The target is a phage gp36-like protein from Sporomusaceae, possibly a single domain of it.

Target sequence: MIYCFIDDIRDELLKKLVTEDDLQEAGNEIDDLARSLNVNPAKIPNPAPNTVKKLAAALTLTITARNSSLMNASGDGEDAYEKKRQVWAKEVDRLSRMITPELLLGGNPPEKRRFPMTVEMKRA

The binder is a nanobody, numbered sequentially along its chain, with this starting sequence: QVQLVESGGGLVQAGGSLRLSCAASGSIISTGLTGWYRQAPGKQRELVAAILSNGNIQYADSVKGRFTLSRDNAKNTVYLQMNSLKPEDTAVYYCNVQRRSSYWGQGTQVTVSS

Predicted complex (target, then binder):
Amino acid sequence: MIYCFIDDIRDELLKKLVTEDDLQEAGNEIDDLARSLNVNPAKIPNPAPNTVKKLAAALTLTITARNSSLMNASGDGEDAYEKKRQVWAKEVDRLSRMITPELLLGGNPPEKRRFPMTVEMKRA
Amino acid sequence: QVQLVESGGGLVQAGGSLRLSCAASGSIISTGLTGWYRQAPGKQRELVAAILSNGNIQYADSVKGRFTLSRDNAKNTVYLQMNSLKPEDTAVYYCNVQRRSSYWGQGTQVTVSS
């Protein structure tokens, strides 16, 4: 599933290098994140919730920057793509921590306790 | 220069149908991520439907089963068949192609009366 499109992207250097494969790989990572939280990716709304779209954009830019840095390994330049990859990877980390099952499904923050339950963790 | 020209909008009663067309100057439709967006007054522009280069089509949940996106590469045109129209579908509809840059048409108004 693609959760963001090129028009959602705000990094002008990397935007010109984004491919559809990059968008799809980012979507696959969001699907994997959803499964790790016991959410069926098919239940994620389309359009996706705004935080999910932002995460998809940051993932895309991380992927694009990684691919562009690898292609530029013997080229000219100061490794600007690796610097951008690091910036967007930090944003991915930040946004990924915000993702909950309710947020993936477009719902409000849960009213019930969101802290890990000791009993549940010990059962695992 | 890439130009996108939408047509087929208009006024229709709820339950009716319209077919939108988007013609491009050049072969951009077959080589880009192509689709339709819509924007209602006071709302953000939202994706309606997009066709990927592998032929897969993604629809917004609000239109799934009612709208059909198709592409005619020979005519460099993409179509949106809109059936079972609802007042909530009232918006300006924009053709969009995304290939390194984003290309937009001027928009075509669709108004669905109850």

The site on the target comprises helical residues I6, D7, K15, K16, E20 and L23 and loop residues M1, I2, F5, V18, P45 and N46. All structures and outcomes come from computational prediction, so real binding may differ. Each mutant carries one binder substitution and is compared with the parent sequence, the best design up to that point.

The first mutant changes R to W at position 100 in CDR3, where the arginine grazes target I6, K15 and K16. What this produces is much weaker predicted binding. No reliable pose emerges, perhaps because the bulky indole cannot be accommodated.

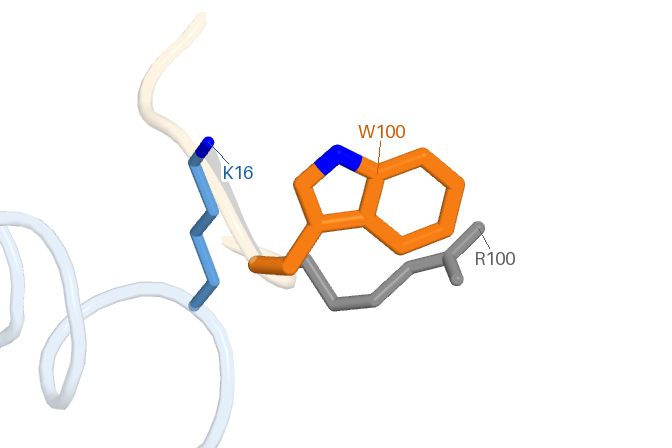
R to W at position 100, overlaid on the parent pose near target K16, with the old side chain gray, the new one orange and target residues blue. The close-ups each come from a single predicted structure, whose polar contacts are dashed; the text counts only contacts that most of the models share.

S to F at position 102 replaces a CDR3 serine that hydrogen-bonds to target D7. Predicted engagement of the target falls sharply. The complex becomes uncertain, plausibly because phenylalanine puts a nonpolar ring where the carboxylate had a hydroxyl partner.

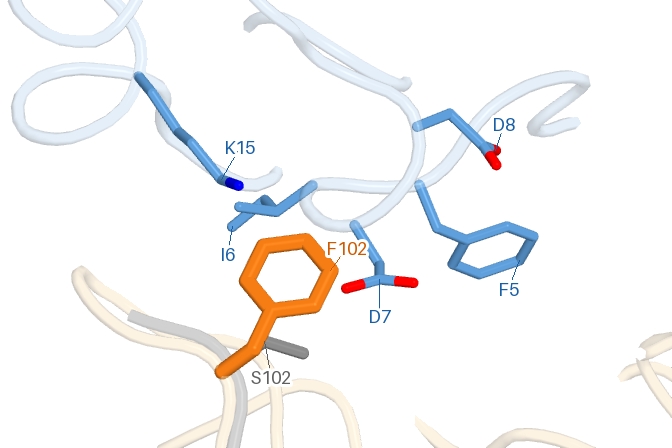
S to F at position 102, overlaid on the parent pose near target F5, I6, D7, D8 and K15.

S to Y at position 53 alters a CDR2 residue that hydrogen-bonds to target E20 through both backbone and side chain. All told, the mutant is predicted to bind far more weakly. It has no convincing pose, and tyrosine is probably too long to reproduce the serine's geometry.

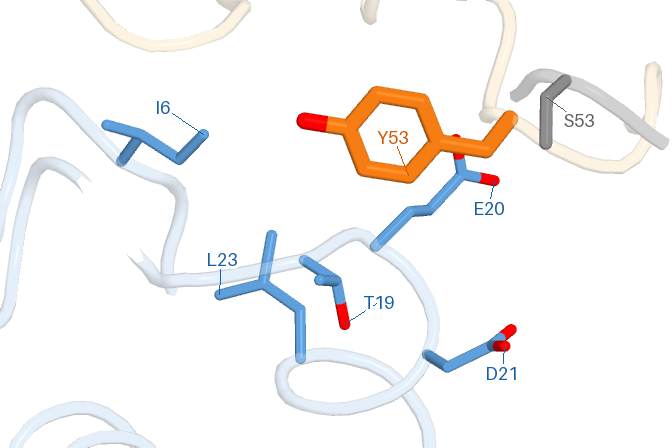
S to Y at position 53, overlaid on the parent pose near target I6, T19, E20, D21 and L23.

S to D at position 101 changes a CDR3 residue with no stable target contact. The substitution is likely an improvement and is carried forward. The aspartate brushes target K16, and binder L33 gains packing against target E20. Attraction to the lysine may contribute, although the contact is marginal.

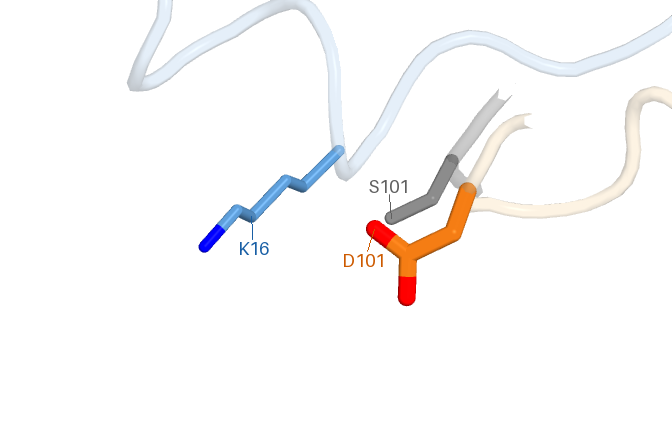
S to D at position 101, beside target K16.

Q to Y at position 58 replaces a CDR2 glutamine that packs against target M1 and I2 and hydrogen-bonds to the I2 backbone. The resulting binder is expected to grip much less firmly than its parent. No dependable pose is found, so the ring may fit poorly in this background.

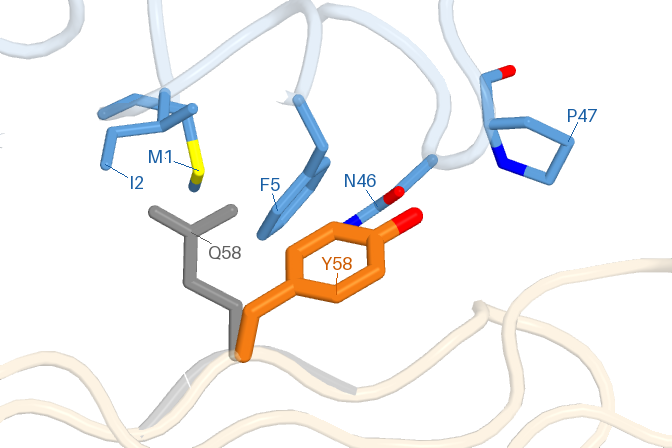
Q to Y at position 58, overlaid on the parent pose near target M1, I2, F5, N46 and P47.

L to H at position 33 changes a CDR1 leucine lying against target F5 and E20. The result is far weaker predicted binding. The binder cannot be placed with confidence, and a polar imidazole may be a poor partner for F5.

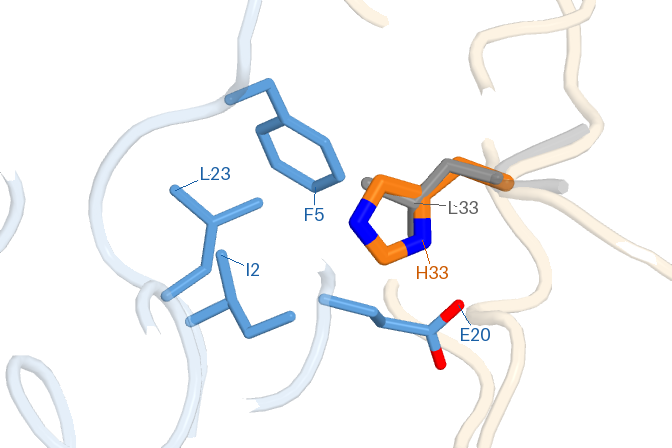
L to H at position 33, overlaid on the parent pose near target I2, F5, E20 and L23.

L to K at position 52 replaces a CDR2 leucine that packs against target I2 and E20. Modelled engagement drops steeply. The pose is unreliable, suggesting that any attraction to E20 fails to make up for the leucine's fit.

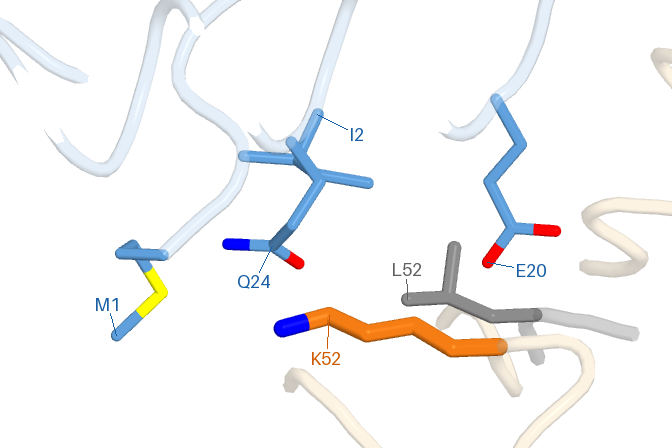
L to K at position 52, with target M1, I2, E20 and Q24.

Q to D at position 58 again replaces the glutamine that contacts target M1 and I2. Overall, this mutant is predicted to bind much more weakly. No clear pose results. Aspartate is shorter and cannot donate a side-chain hydrogen bond, which may cost it the link to the I2 backbone.

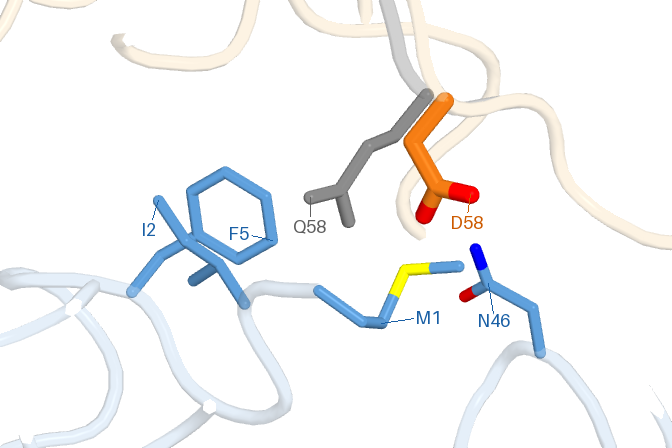
Q to D at position 58, overlaid on the parent pose near target M1, I2, F5 and N46.

L to I at position 52 exchanges the leucine against target I2 and E20 for its isomer. This is likely a major setback. The complex is again poorly defined. Since isoleucine is similarly hydrophobic but branches nearer the backbone, shape appears to matter here.

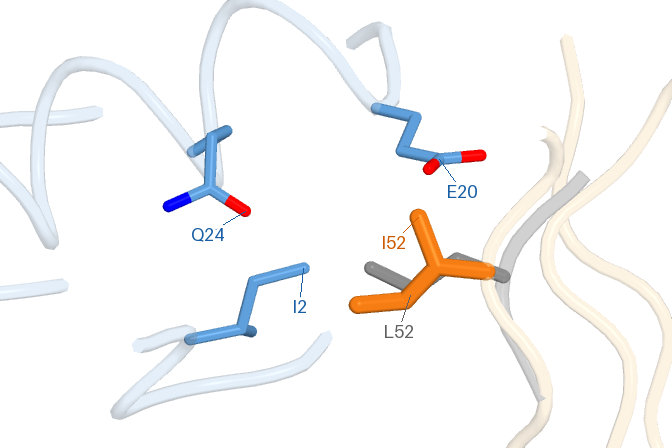
L to I at position 52, with target I2, E20 and Q24.

R to H at position 100 replaces an arginine that now only skims target K15 and K16. This yields a binder predicted to hold the target more firmly, and it becomes the parent sequence. The histidine hydrogen-bonds to the K16 backbone, while binder Q98 gains packing on target D7 and binder Q58 loses packing on target I2. A compact, polar, largely neutral ring probably suits this lysine-flanked spot better than a long cation or an indole.

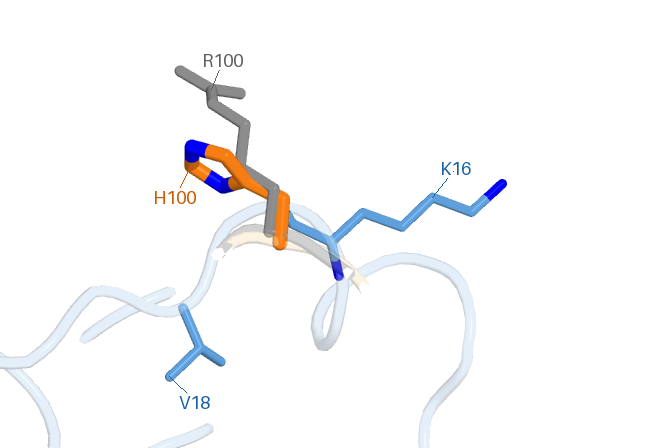
R to H at position 100, with target K16 and V18.

S to G at position 53 removes the side chain of the serine bonded to target E20. Predicted binding is much weaker. No trustworthy pose remains. Together with the tyrosine mutant, this suggests that E20 needs a hydroxyl held close to the binder backbone.

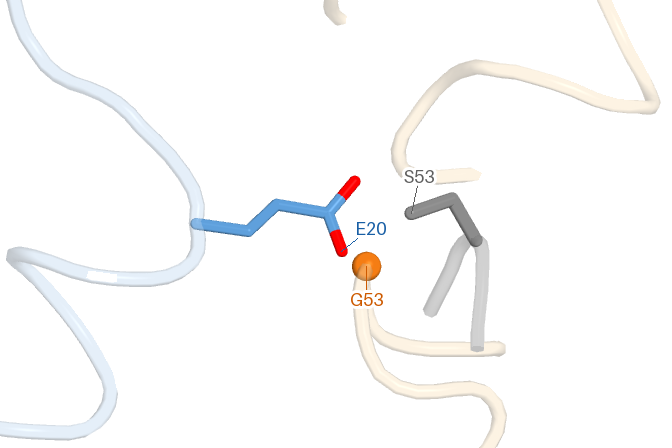
S to G at position 53, overlaid on the parent pose near target E20.

A to D at position 50 changes a CDR2 alanine resting on target F5. Computed engagement declines severely. The pose is uncertain, probably because burying a carboxylate against a phenyl ring is costly.

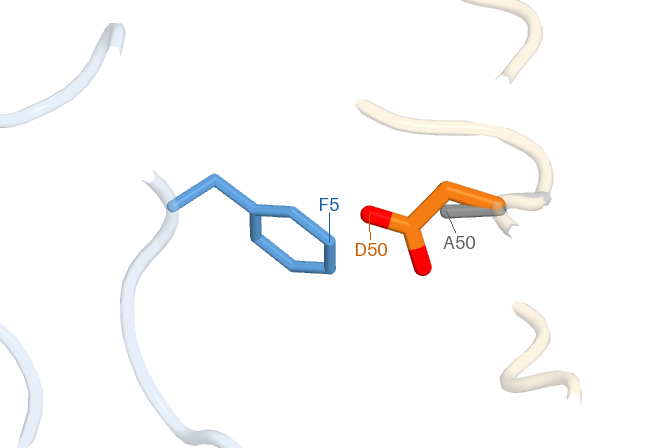
A to D at position 50, overlaid on the parent pose near target F5.

L to I at position 33 alters a leucine that, in the current parent, packs against target I2, F5 and E20 and makes a backbone hydrogen bond to E20. On balance, the mutant is predicted to bind more strongly, and the substitution is retained. Isoleucine keeps the F5 and E20 packing but loses the other interactions, so the contacts do not explain the gain.

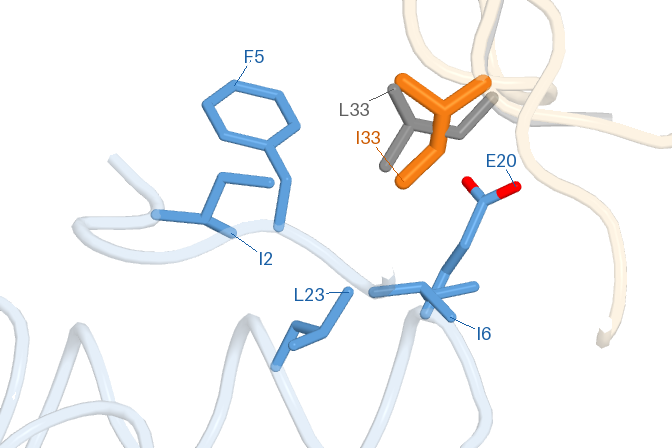
L to I at position 33, with target I2, F5, I6, E20 and L23.

N to P at position 54 replaces a CDR2 asparagine in glancing contact with target E20. The substitution is likely a large step backward. The binder has no well-defined placement. Proline restricts the backbone and may distort the loop that presents binder S53.

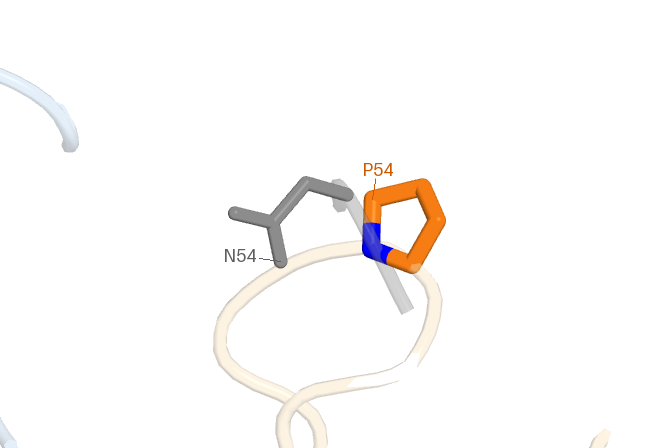
N to P at position 54, overlaid on the parent pose, with no target residue close enough to draw.

Q to Y at position 58 recurs in a parent that now carries H100 and I33, where the glutamine packs against target M1 and bonds to the I2 backbone. This binder is expected to grip about as firmly as its parent, which stays in place. Tyrosine keeps both interactions and adds packing on target I2 and F5, while binder I33 reaches target I6. The contrast with the earlier tyrosine mutant suggests that tolerance of the ring depends on the surrounding sequence.

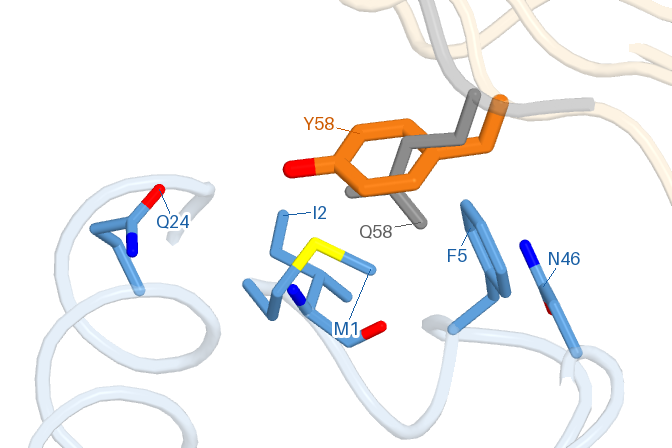
Q to Y at position 58, with target M1, I2, F5, Q24 and N46.

Q to K at position 58 replaces the same glutamine at target M1 and I2. What follows is weaker predicted binding. Lysine keeps the hydrogen bond to the I2 backbone but packs against target F5 and N46 instead of M1. Losing M1 or placing a charge near nonpolar residues may be responsible.

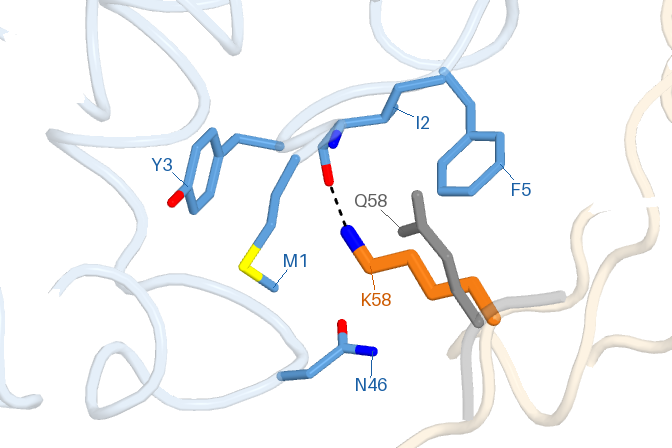
Q to K at position 58, with target M1, I2, Y3, F5 and N46.

D to E at position 101 lengthens an aspartate that has no persistent target contact in this parent. Predicted engagement is essentially unchanged, and the aspartate is kept. Glutamate grazes target K16, and binder framework residue D61 gains packing on target P45. Charge may matter more than length at this peripheral position.

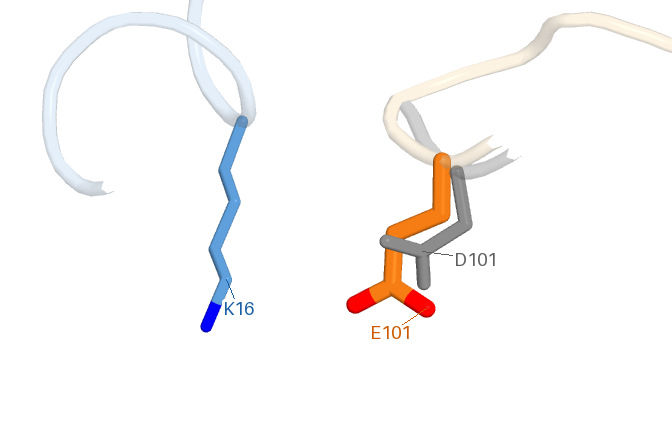
D to E at position 101, beside target K16.

A to L at position 50 enlarges the side chain resting on target F5. All told, the mutant is predicted to bind about as well as its parent and is not adopted. Leucine packs on F5, but binder framework residue L47 loses that contact, while binder Q58 and D61 gain packing on target I2 and P45, respectively. The larger hydrophobic group seems to redistribute packing without net benefit.

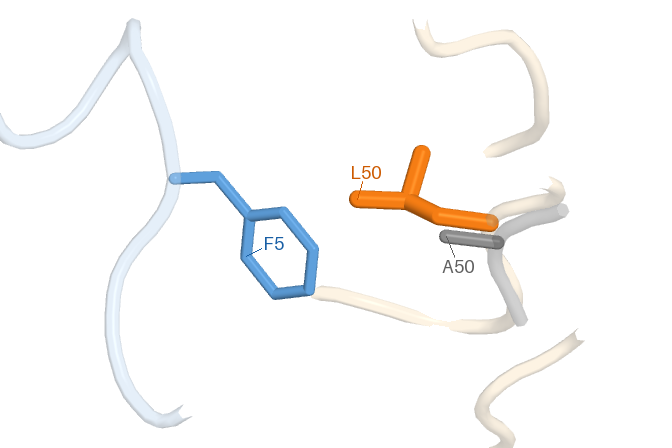
A to L at position 50, beside target F5.

The best design combines S to D at position 101, R to H at position 100 and L to I at position 33. Its modelled interface is confident, and its predicted binding is far better than that of the starting nanobody.

Final sequence: QVQLVESGGGLVQAGGSLRLSCAASGSIISTGITGWYRQAPGKQRELVAAILSNGNIQYADSVKGRFTLSRDNAKNTVYLQMNSLKPEDTAVYYCNVQRHDSYWGQGTQVTVSS

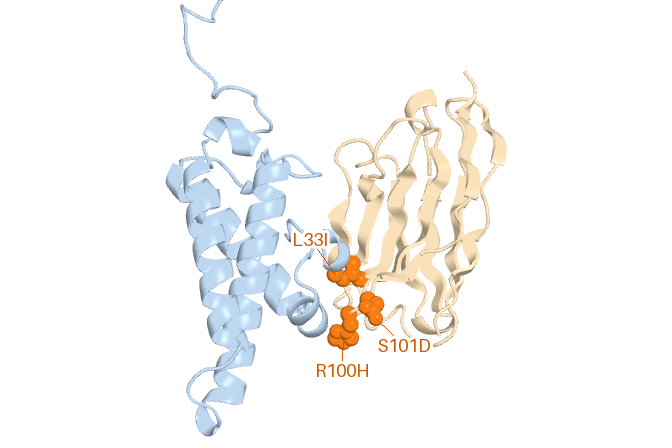
The whole final complex, with the target pale blue, the binder pale orange and side chains that differ from the start as orange spheres.

The predictions favor a nonpolar surface around target F5, formed by binder I33, L47 and A50, with leucine also tolerated at position 50. They favor leucine specifically at position 52 against target I2, and serine at position 53 to bond with target E20. Binder Q58 links to the target I2 backbone, with tyrosine an equal alternative only in the later background. Binder Y59 and D61 hydrogen-bond to target N46, and binder Q98 to the backbone of target I6 and D7, although these positions remain untested. Elsewhere in CDR3, the predictions favor serine at position 102 for target D7, histidine at position 100 for the target K16 backbone and an acidic residue at position 101. They disfavor histidine at position 33, aspartate at position 50, lysine or isoleucine at position 52, charge at position 58, glycine at position 53, proline at position 54 and large aromatic side chains at positions 53, 100 and 102.